# Designing a minibinder against YabP

The target is sporulation protein YabP from an Oscillospiraceae bacterium.

Target sequence: MANEANRNHLHELRLENREKLTVNSVQEVESFDENTVALLTDQGLLVIRGENLQLKSLSPEGGQVCVNGVIHSIDYEEARKAGGFLKRLFG

Starting binder sequence: SLLYLIIEFLKEKNIAYFAREIEDGIFRLKIFHKGNVFQADISEATKKLYAELARSGKDSEPFEVDYAGVDDLEKVVEGFREYIEENSQ

Structure prediction before any mutation:
């Protein structure tokens, strides 16, 4: 029982060869282009910068994504209460 | 299912996307193509697909399909592909 709650809140990153980043606990994609990916996660806004970035979900249920490309940096920003603008209108 | 066929199409074309289940059996896709953002909702229970362009100041028609009773779901995917391409430029 406690393990289920802890697993539902675990946030993990796996970076392979600076080419493939797997991120879980993703709530929303705030922005995406080939140089920057901004992911709202349970642990804050995760900003990934690089070149030729691609993004896909690893399951249709959501929550886990894969970012492929040449990854230059991975940074957390303090989570804002606002989340995405579209979600603020009514989710 | 139509959901998995659409995901396979997006993967084949290297189109960035984010999928999540918003309600039991209802899936939302955010699709990023050529600087445009599309939102597609797929209800497997009612066999309905609804998609629209999420772009400021634009006026495009949504893509709506009732695919109940459709034998060839690849035709639905082809229509969706055409919609994405037409509204990406």
């Amino acid at each position: 029982m406690a393990n289920e709650a802890n697993r539902n809140h675990l946030h993990e990153l796996r970076l392979e060869n600076r080419e493939k980043l797997t991120v879980n606990s993703v709530q929303e994609v705030e922005s995406f282009d080939e140089n920057t990916v901004a992911l709202l996660t349970d642990q804050g806004l995760l900003v990934i910068r690089g070149e030729n970035l691609q993004l896909k979900s690893l399951s249709p249920e959501g929550g886990q994504v894969c970012v492929n490309g040449v990854i230059h940096s991975i940074d957390y920003e303090e989570a804002r209460k606002a989340g995405g603008f579209l979600k603020r209108l009514f989710g | 299912s139509l959901l998995y066929l659409i995901i396979e199409f997006l993967k084949e074309k290297n189109i960035a996307y984010f999928a999540r289940e918003i309600e039991d059996g209802i899936f939302r896709l955010k699709i990023f193509h050529k600087g445009n953002v599309f939102q597609a909702d797929i209800s497997e229970a009612t066999k309905k697909l609804y998609a629209e362009l999420a772009r400021s100041g634009k006026d495009s028609e949504p893509f709506e399909v009732d695919y109940a009773g459709v034998d060839d779901l690849e035709k639905v995917v082809e229509g969706f592909r055409e919609y994405i391409e037409e509204n990406s430029q």

All structures and binding effects described here are computed predictions, not laboratory measurements.

## The first strand and its neighbors

What happens with tryptophan in place of the binder's Arg20, which forms a salt bridge with target Glu28, and leucine in place of its Phe27, which rests on target Pro60? Predicted affinity falls sharply, and no reliable complex emerges. Losing the charge pair or the aromatic contact could be responsible.

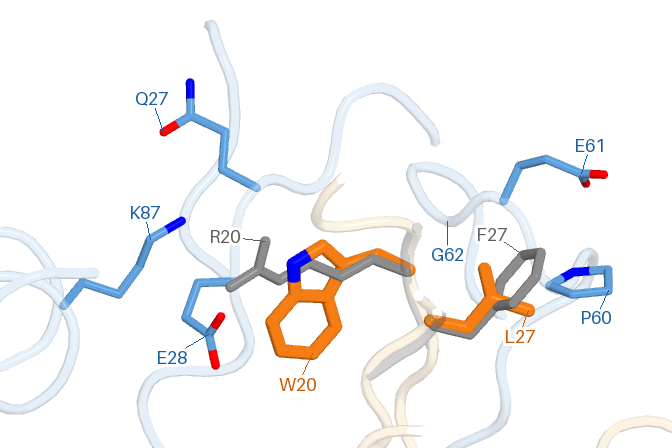
Trp20 and Leu27 overlaid on the earlier pose near target Glu28 and Pro60, with old side chains gray, new ones orange and target residues blue. Here and below, any dashes link polar atoms that lie close in one sampled model; the text follows the consensus of the predictions, so the two can differ.

How does the binder fare with threonine in place of Phe18, aspartate in place of Glu21 and methionine in place of Lys30? Phe18 lies against target Val26, Gln27, Glu28, Val29 and Val65, while Glu21 grazes target Pro60 and Glu61. Lys30 pairs with target Glu28 and hydrogen-bonds to the Val29 backbone. The variant ranks far lower and cannot be placed reliably. Threonine probably covers less nonpolar surface, and methionine cannot supply lysine's charge.

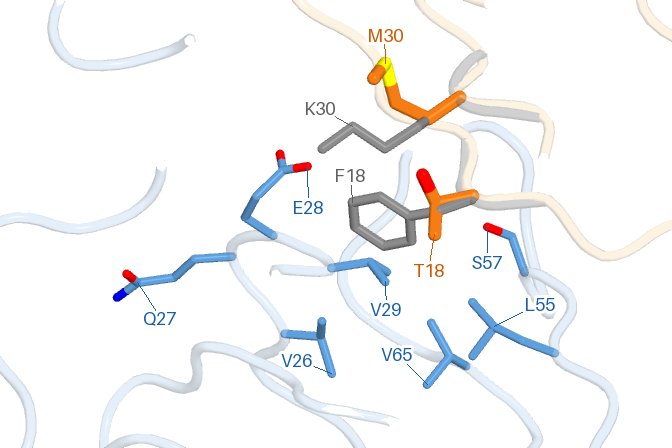
Thr18 and Met30 overlaid on the earlier pose near target Val26, Glu28, Val29 and Val65.

What about valine in place of Ala19, which touches target Pro60 and hydrogen-bonds through its backbone to target Ser57? This single mutation is computed to be strongly unfavorable, leaving the binding geometry uncertain. A branched side chain may fit poorly in these surroundings.

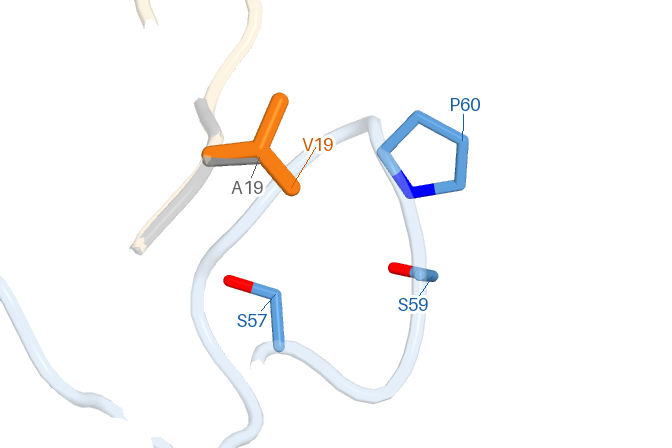
Val19 overlaid on the earlier pose beside target Ser57, Ser59 and Pro60.

And leucine in place of Ala19, next to the same target residues? Predicted affinity again decreases steeply, with no dependable pose. Leucine branches farther from the backbone than valine, so added bulk is a plausible shared cause.

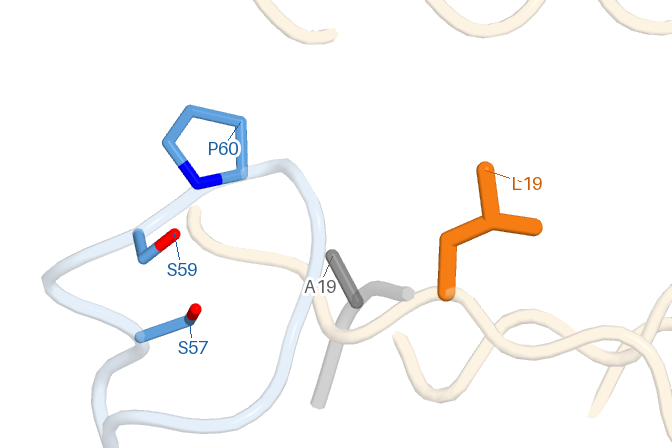
Leu19 beside target Ser57, Ser59 and Pro60.

What if valine in place of Ala19 comes with tyrosine in place of Phe27 and leucine in place of Phe63? Ala19 and Phe27 both meet target Pro60, whereas Phe63 has no lasting target contact. This variant also ranks far lower, and the starting design remains the running best. Without a trustworthy pose the cause is unclear, though valine alone suffices for a large drop.

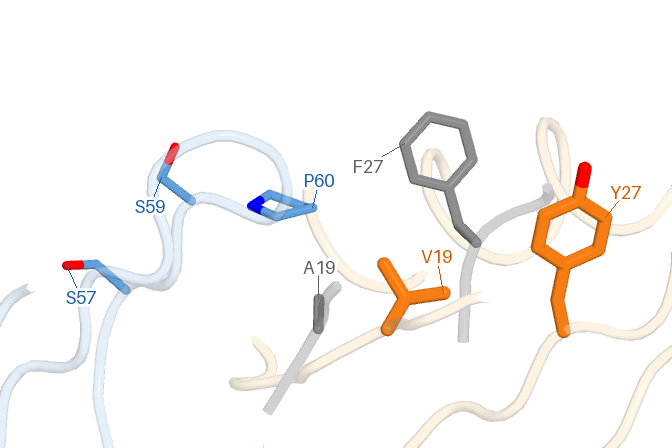
Val19 and Tyr27 near target Ser57, Ser59 and Pro60.

What follows from tryptophan in place of Ala19, beside target Pro60, plus leucine in place of Ile15, a loop residue brushing target Gln54 and Leu55? Predicted affinity falls a long way. Both positions keep their contacts and Trp19 also leans on target Ser57, but the binder shifts, separating its Arg20 from target Glu28 and its Phe27 from target Pro60. Accommodating the large ring may force that movement.

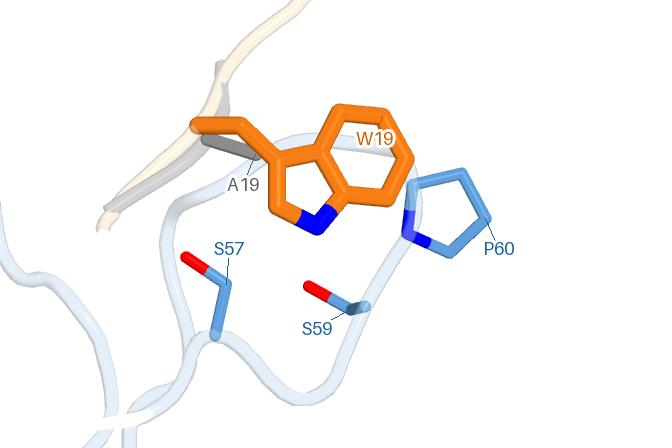
Trp19 beside target Ser57, Ser59 and Pro60.

## Along the target's Gln54 to Glu61 edge

What is the effect of asparagine in place of both Ala16, which touches target Phe32 and Leu55, and Gly25, a loop residue without steady target contact? The variant ranks higher and becomes the running best. Asn16 retains alanine's contacts, reaches target Gln54 and hydrogen-bonds to the target's Leu55 backbone, while Asn25 stays unengaged. Binder Asn14, Tyr17 and Glu21 gain hydrogen bonds to target Lys56, Ser57 and Pro60, respectively, although the Arg20 salt bridge disappears. The Asn16 amide may tighten the strand pairing, but neither mutation is tested alone.

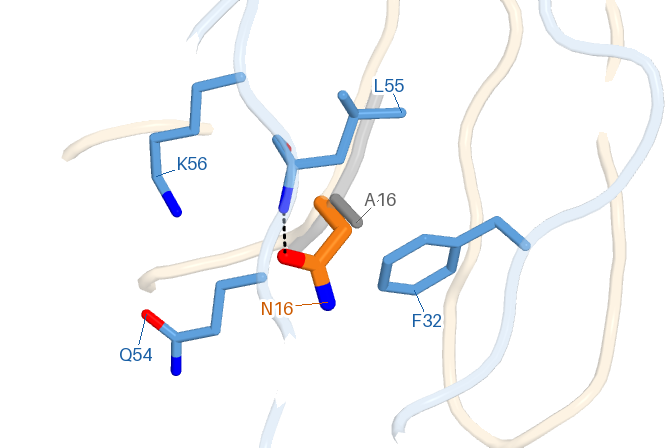
Asn16 among target Phe32, Gln54, Leu55 and Lys56.

How does tyrosine in place of Phe18 fare against the target's Val26, Val29 and Val65? Predicted affinity decreases. Tyr18 hydrogen-bonds to the target's Gly63 backbone, but loses contact with target Val26, Gln27 and Glu28. The binder moves, exchanging hydrogen bonds along the strand and drawing its Ala19 off target Pro60. The added hydroxyl seems ill suited to this largely nonpolar patch.

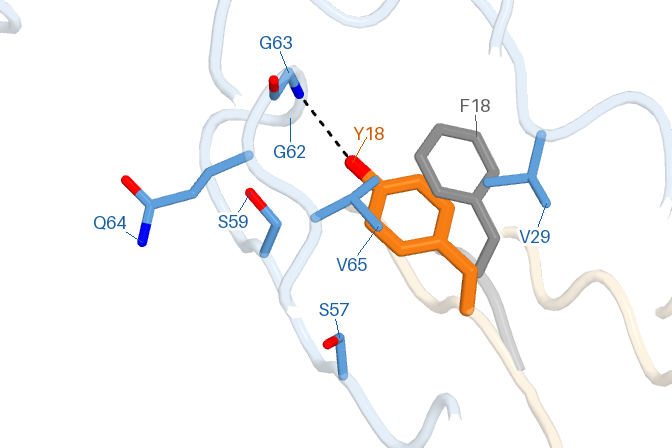
Tyr18 near target Val29, Ser57, Gly63 and Val65.

What does glutamate in place of Lys11 do, where the binder's first helix just brushes target Lys56? Predicted affinity rises, and the mutation joins the running best. Glu11 only grazes target Lys56 and Ser57, and the recently gained hydrogen bonds of binder Asn14 and Tyr17 vanish. The contacts do not explain the gain, though replacing a positive charge near Lys56 with a negative one might.

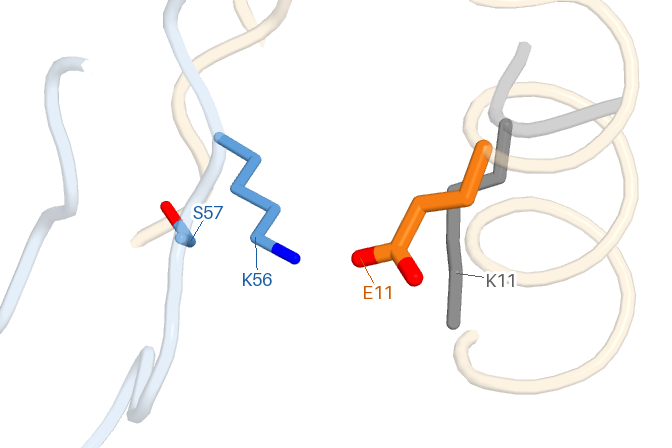
Glu11 near target Lys56 and Ser57.

What comes of valine in place of Ala19, proline in place of Glu21 and tyrosine in place of Phe27? All three old residues contact target Pro60, Glu21 through a backbone hydrogen bond, and Glu21 also sits near the like-charged target Glu61. The combination is computed to be favorable and becomes the running best. Val19 preserves alanine's contacts, Pro21 rests on target Glu61, and Tyr27 meets target Pro60. Binder Arg20 regains its salt bridge, while binder Leu3 and Phe32 reach target Pro60 and Leu55, respectively. Relief of charge repulsion may help, but no mutation can take sole credit. Valine's earlier cost apparently depends on the surrounding sequence.

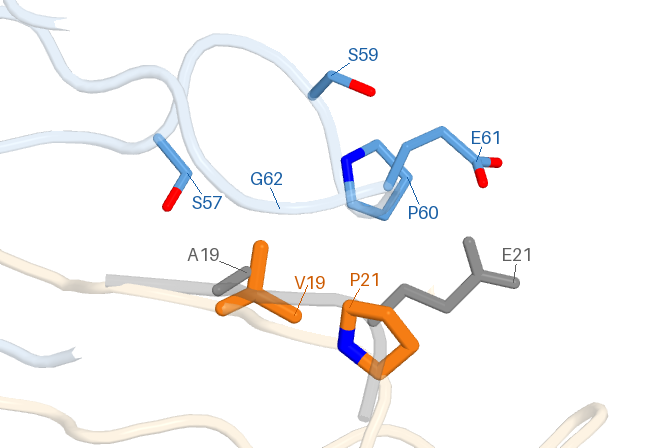
Val19 and Pro21 near target Ser57, Pro60 and Glu61.

## Around the target's Glu28 and Val29

How do tyrosine in place of Phe18, glutamine in place of Arg20 and glutamate in place of Lys30 compare? Phe18 covers the target's valine patch, and both basic residues pair with target Glu28. The variant ranks lower. Tyr18 hydrogen-bonds to the target backbone at Val26 and Gly63, and Gln20 does so at Gln27, while Glu30 hardly reaches target Val29. These new bonds probably cannot repay the lost salt bridges.

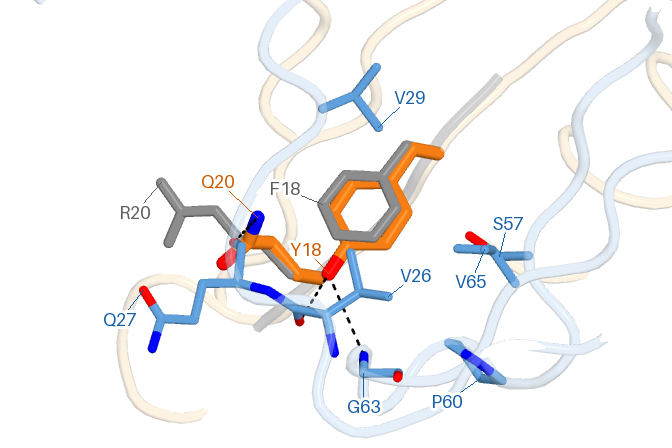
Tyr18 and Gln20 near target Val26, Gln27, Val29 and Gly63.

What about isoleucine in place of Glu11, leucine in place of Phe18 and asparagine in place of Lys30? On the target, the old residues respectively skim Lys56 and Ser57, cover the valines and pair with Glu28. Predicted affinity falls steeply. In a shifted pose, Ile11 has no steady partner, Leu18 keeps only target Val29, and Asn30 meets target Leu86. Losing both the ring and the positive charge likely loosens this side of the interface.

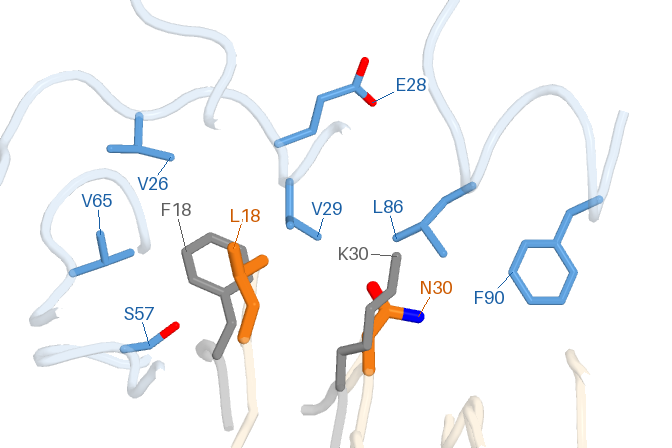
Leu18 and Asn30 with target Glu28, Val29, Val65 and Leu86.

## The outer surface and second strand

Does anything change with aspartate in place of Arg55, in a binder loop, and threonine in place of Val76, in its second helix? Neither old residue holds a target contact. The variant ranks about the same and is not kept. The replacements also stay unengaged, which probably explains the result.

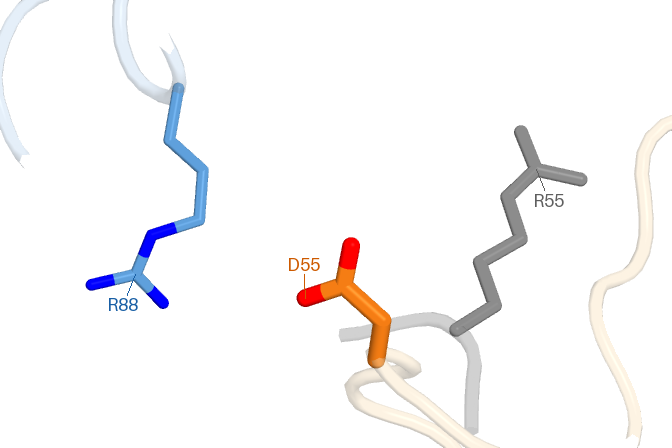
Asp55 with target Arg88.

What of glutamate in place of His33, on the second strand, and tyrosine in place of Leu73, on the second helix, both without lasting target contacts? Predicted affinity is essentially unchanged, so the running best stands. Neither new side chain finds a target partner, suggesting that merely sharing a strand with interface residues counts for little.

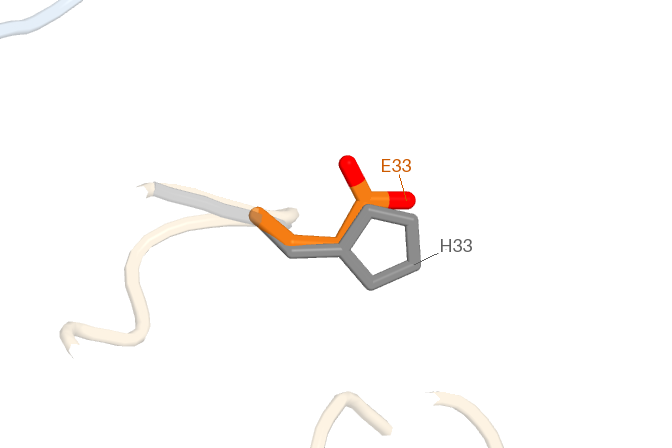
Glu33, with no target residue near enough to draw.

How does aspartate in place of both Glu8, on the first helix, and Arg55 affect the design? Neither original residue steadily touches the target. The mutations are computed to be roughly neutral and are not carried forward. Both aspartates remain out of contact, so presumably their length and charge matter little.

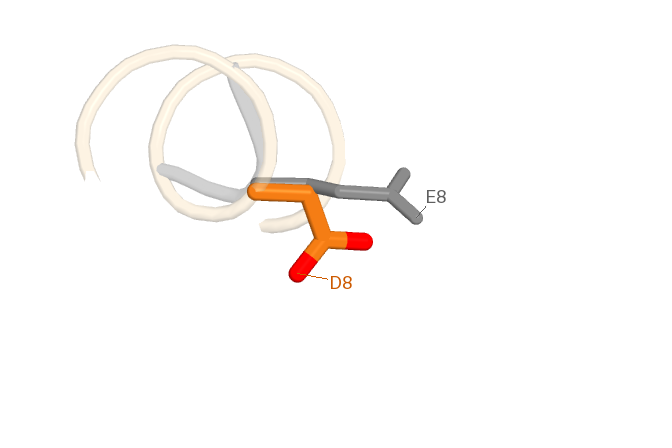
Asp8, with no target residue close enough to show.

What happens with phenylalanine in place of Ile7, glutamate in place of Lys30 and leucine in place of the binder's Phe32? Ile7 grazes target Pro60, Lys30 engages target Glu28 and Val29, and Phe32 lies against target Val29, Phe32 and Leu55. Predicted affinity decreases greatly, and no credible pose remains. Repulsion from target Glu28 and reduced nonpolar packing are plausible causes, though the effects cannot be separated.

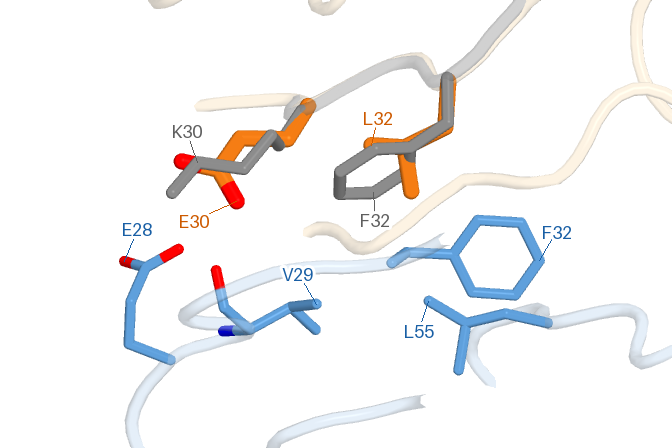
Leu32 and Glu30 overlaid on the earlier pose near target Glu28, Val29, Phe32 and Leu55.

And glutamate in place of Lys75 with threonine in place of Val76, second-helix neighbors lacking steady target contacts? Predicted affinity holds about level, and the running best is unchanged. The new residues likewise engage nothing on the target, the likely reason for their lack of effect.

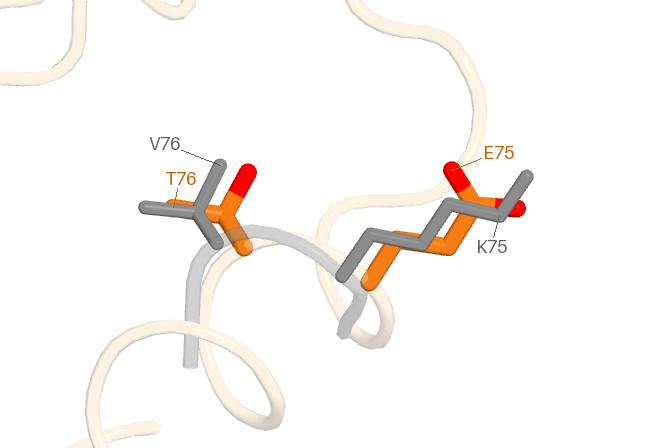
Glu75 and Thr76, with no target residue within drawing range.

## The whole interface

The best design overall carries Glu11, Asn16, Val19, Pro21, Asn25 and Tyr27. It ranks far higher than the start, and its interface is predicted with confidence.

Final binder sequence: SLLYLIIEFLEEKNINYFVRPIEDNIYRLKIFHKGNVFQADISEATKKLYAELARSGKDSEPFEVDYAGVDDLEKVVEGFREYIEENSQ

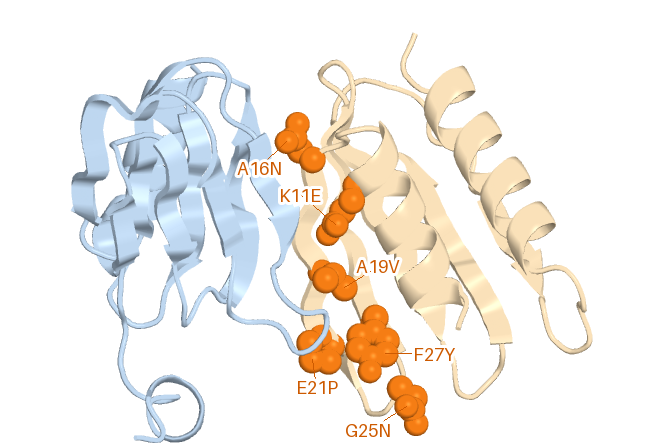
The final complex, with the target pale blue, the binder pale orange and side chains that differ from the start as orange spheres.

The predictions favor a binder strand that hydrogen-bonds to target Leu55 and Ser57 through Asn16, Tyr17 and Val19. They favor phenylalanine at binder position 18, over the target's valines, and the best design keeps another at position 32, against target Val29, Phe32 and Leu55. Positive side chains at binder positions 20 and 30 complement target Glu28, and glutamate is preferred to lysine at position 11. Around target Pro60 and Glu61, the favored combination is a small residue at binder position 19, uncharged proline at 21 and an aromatic ring at 27.

The predictions argue against leucine or tryptophan at position 19, valine there without suitable accompanying mutations, and replacing Phe18, even with tyrosine. Every variant lacking Arg20 or Lys30 also ranks lower, although always alongside other mutations. Variants that change only positions away from the interface leave predicted affinity about where it is.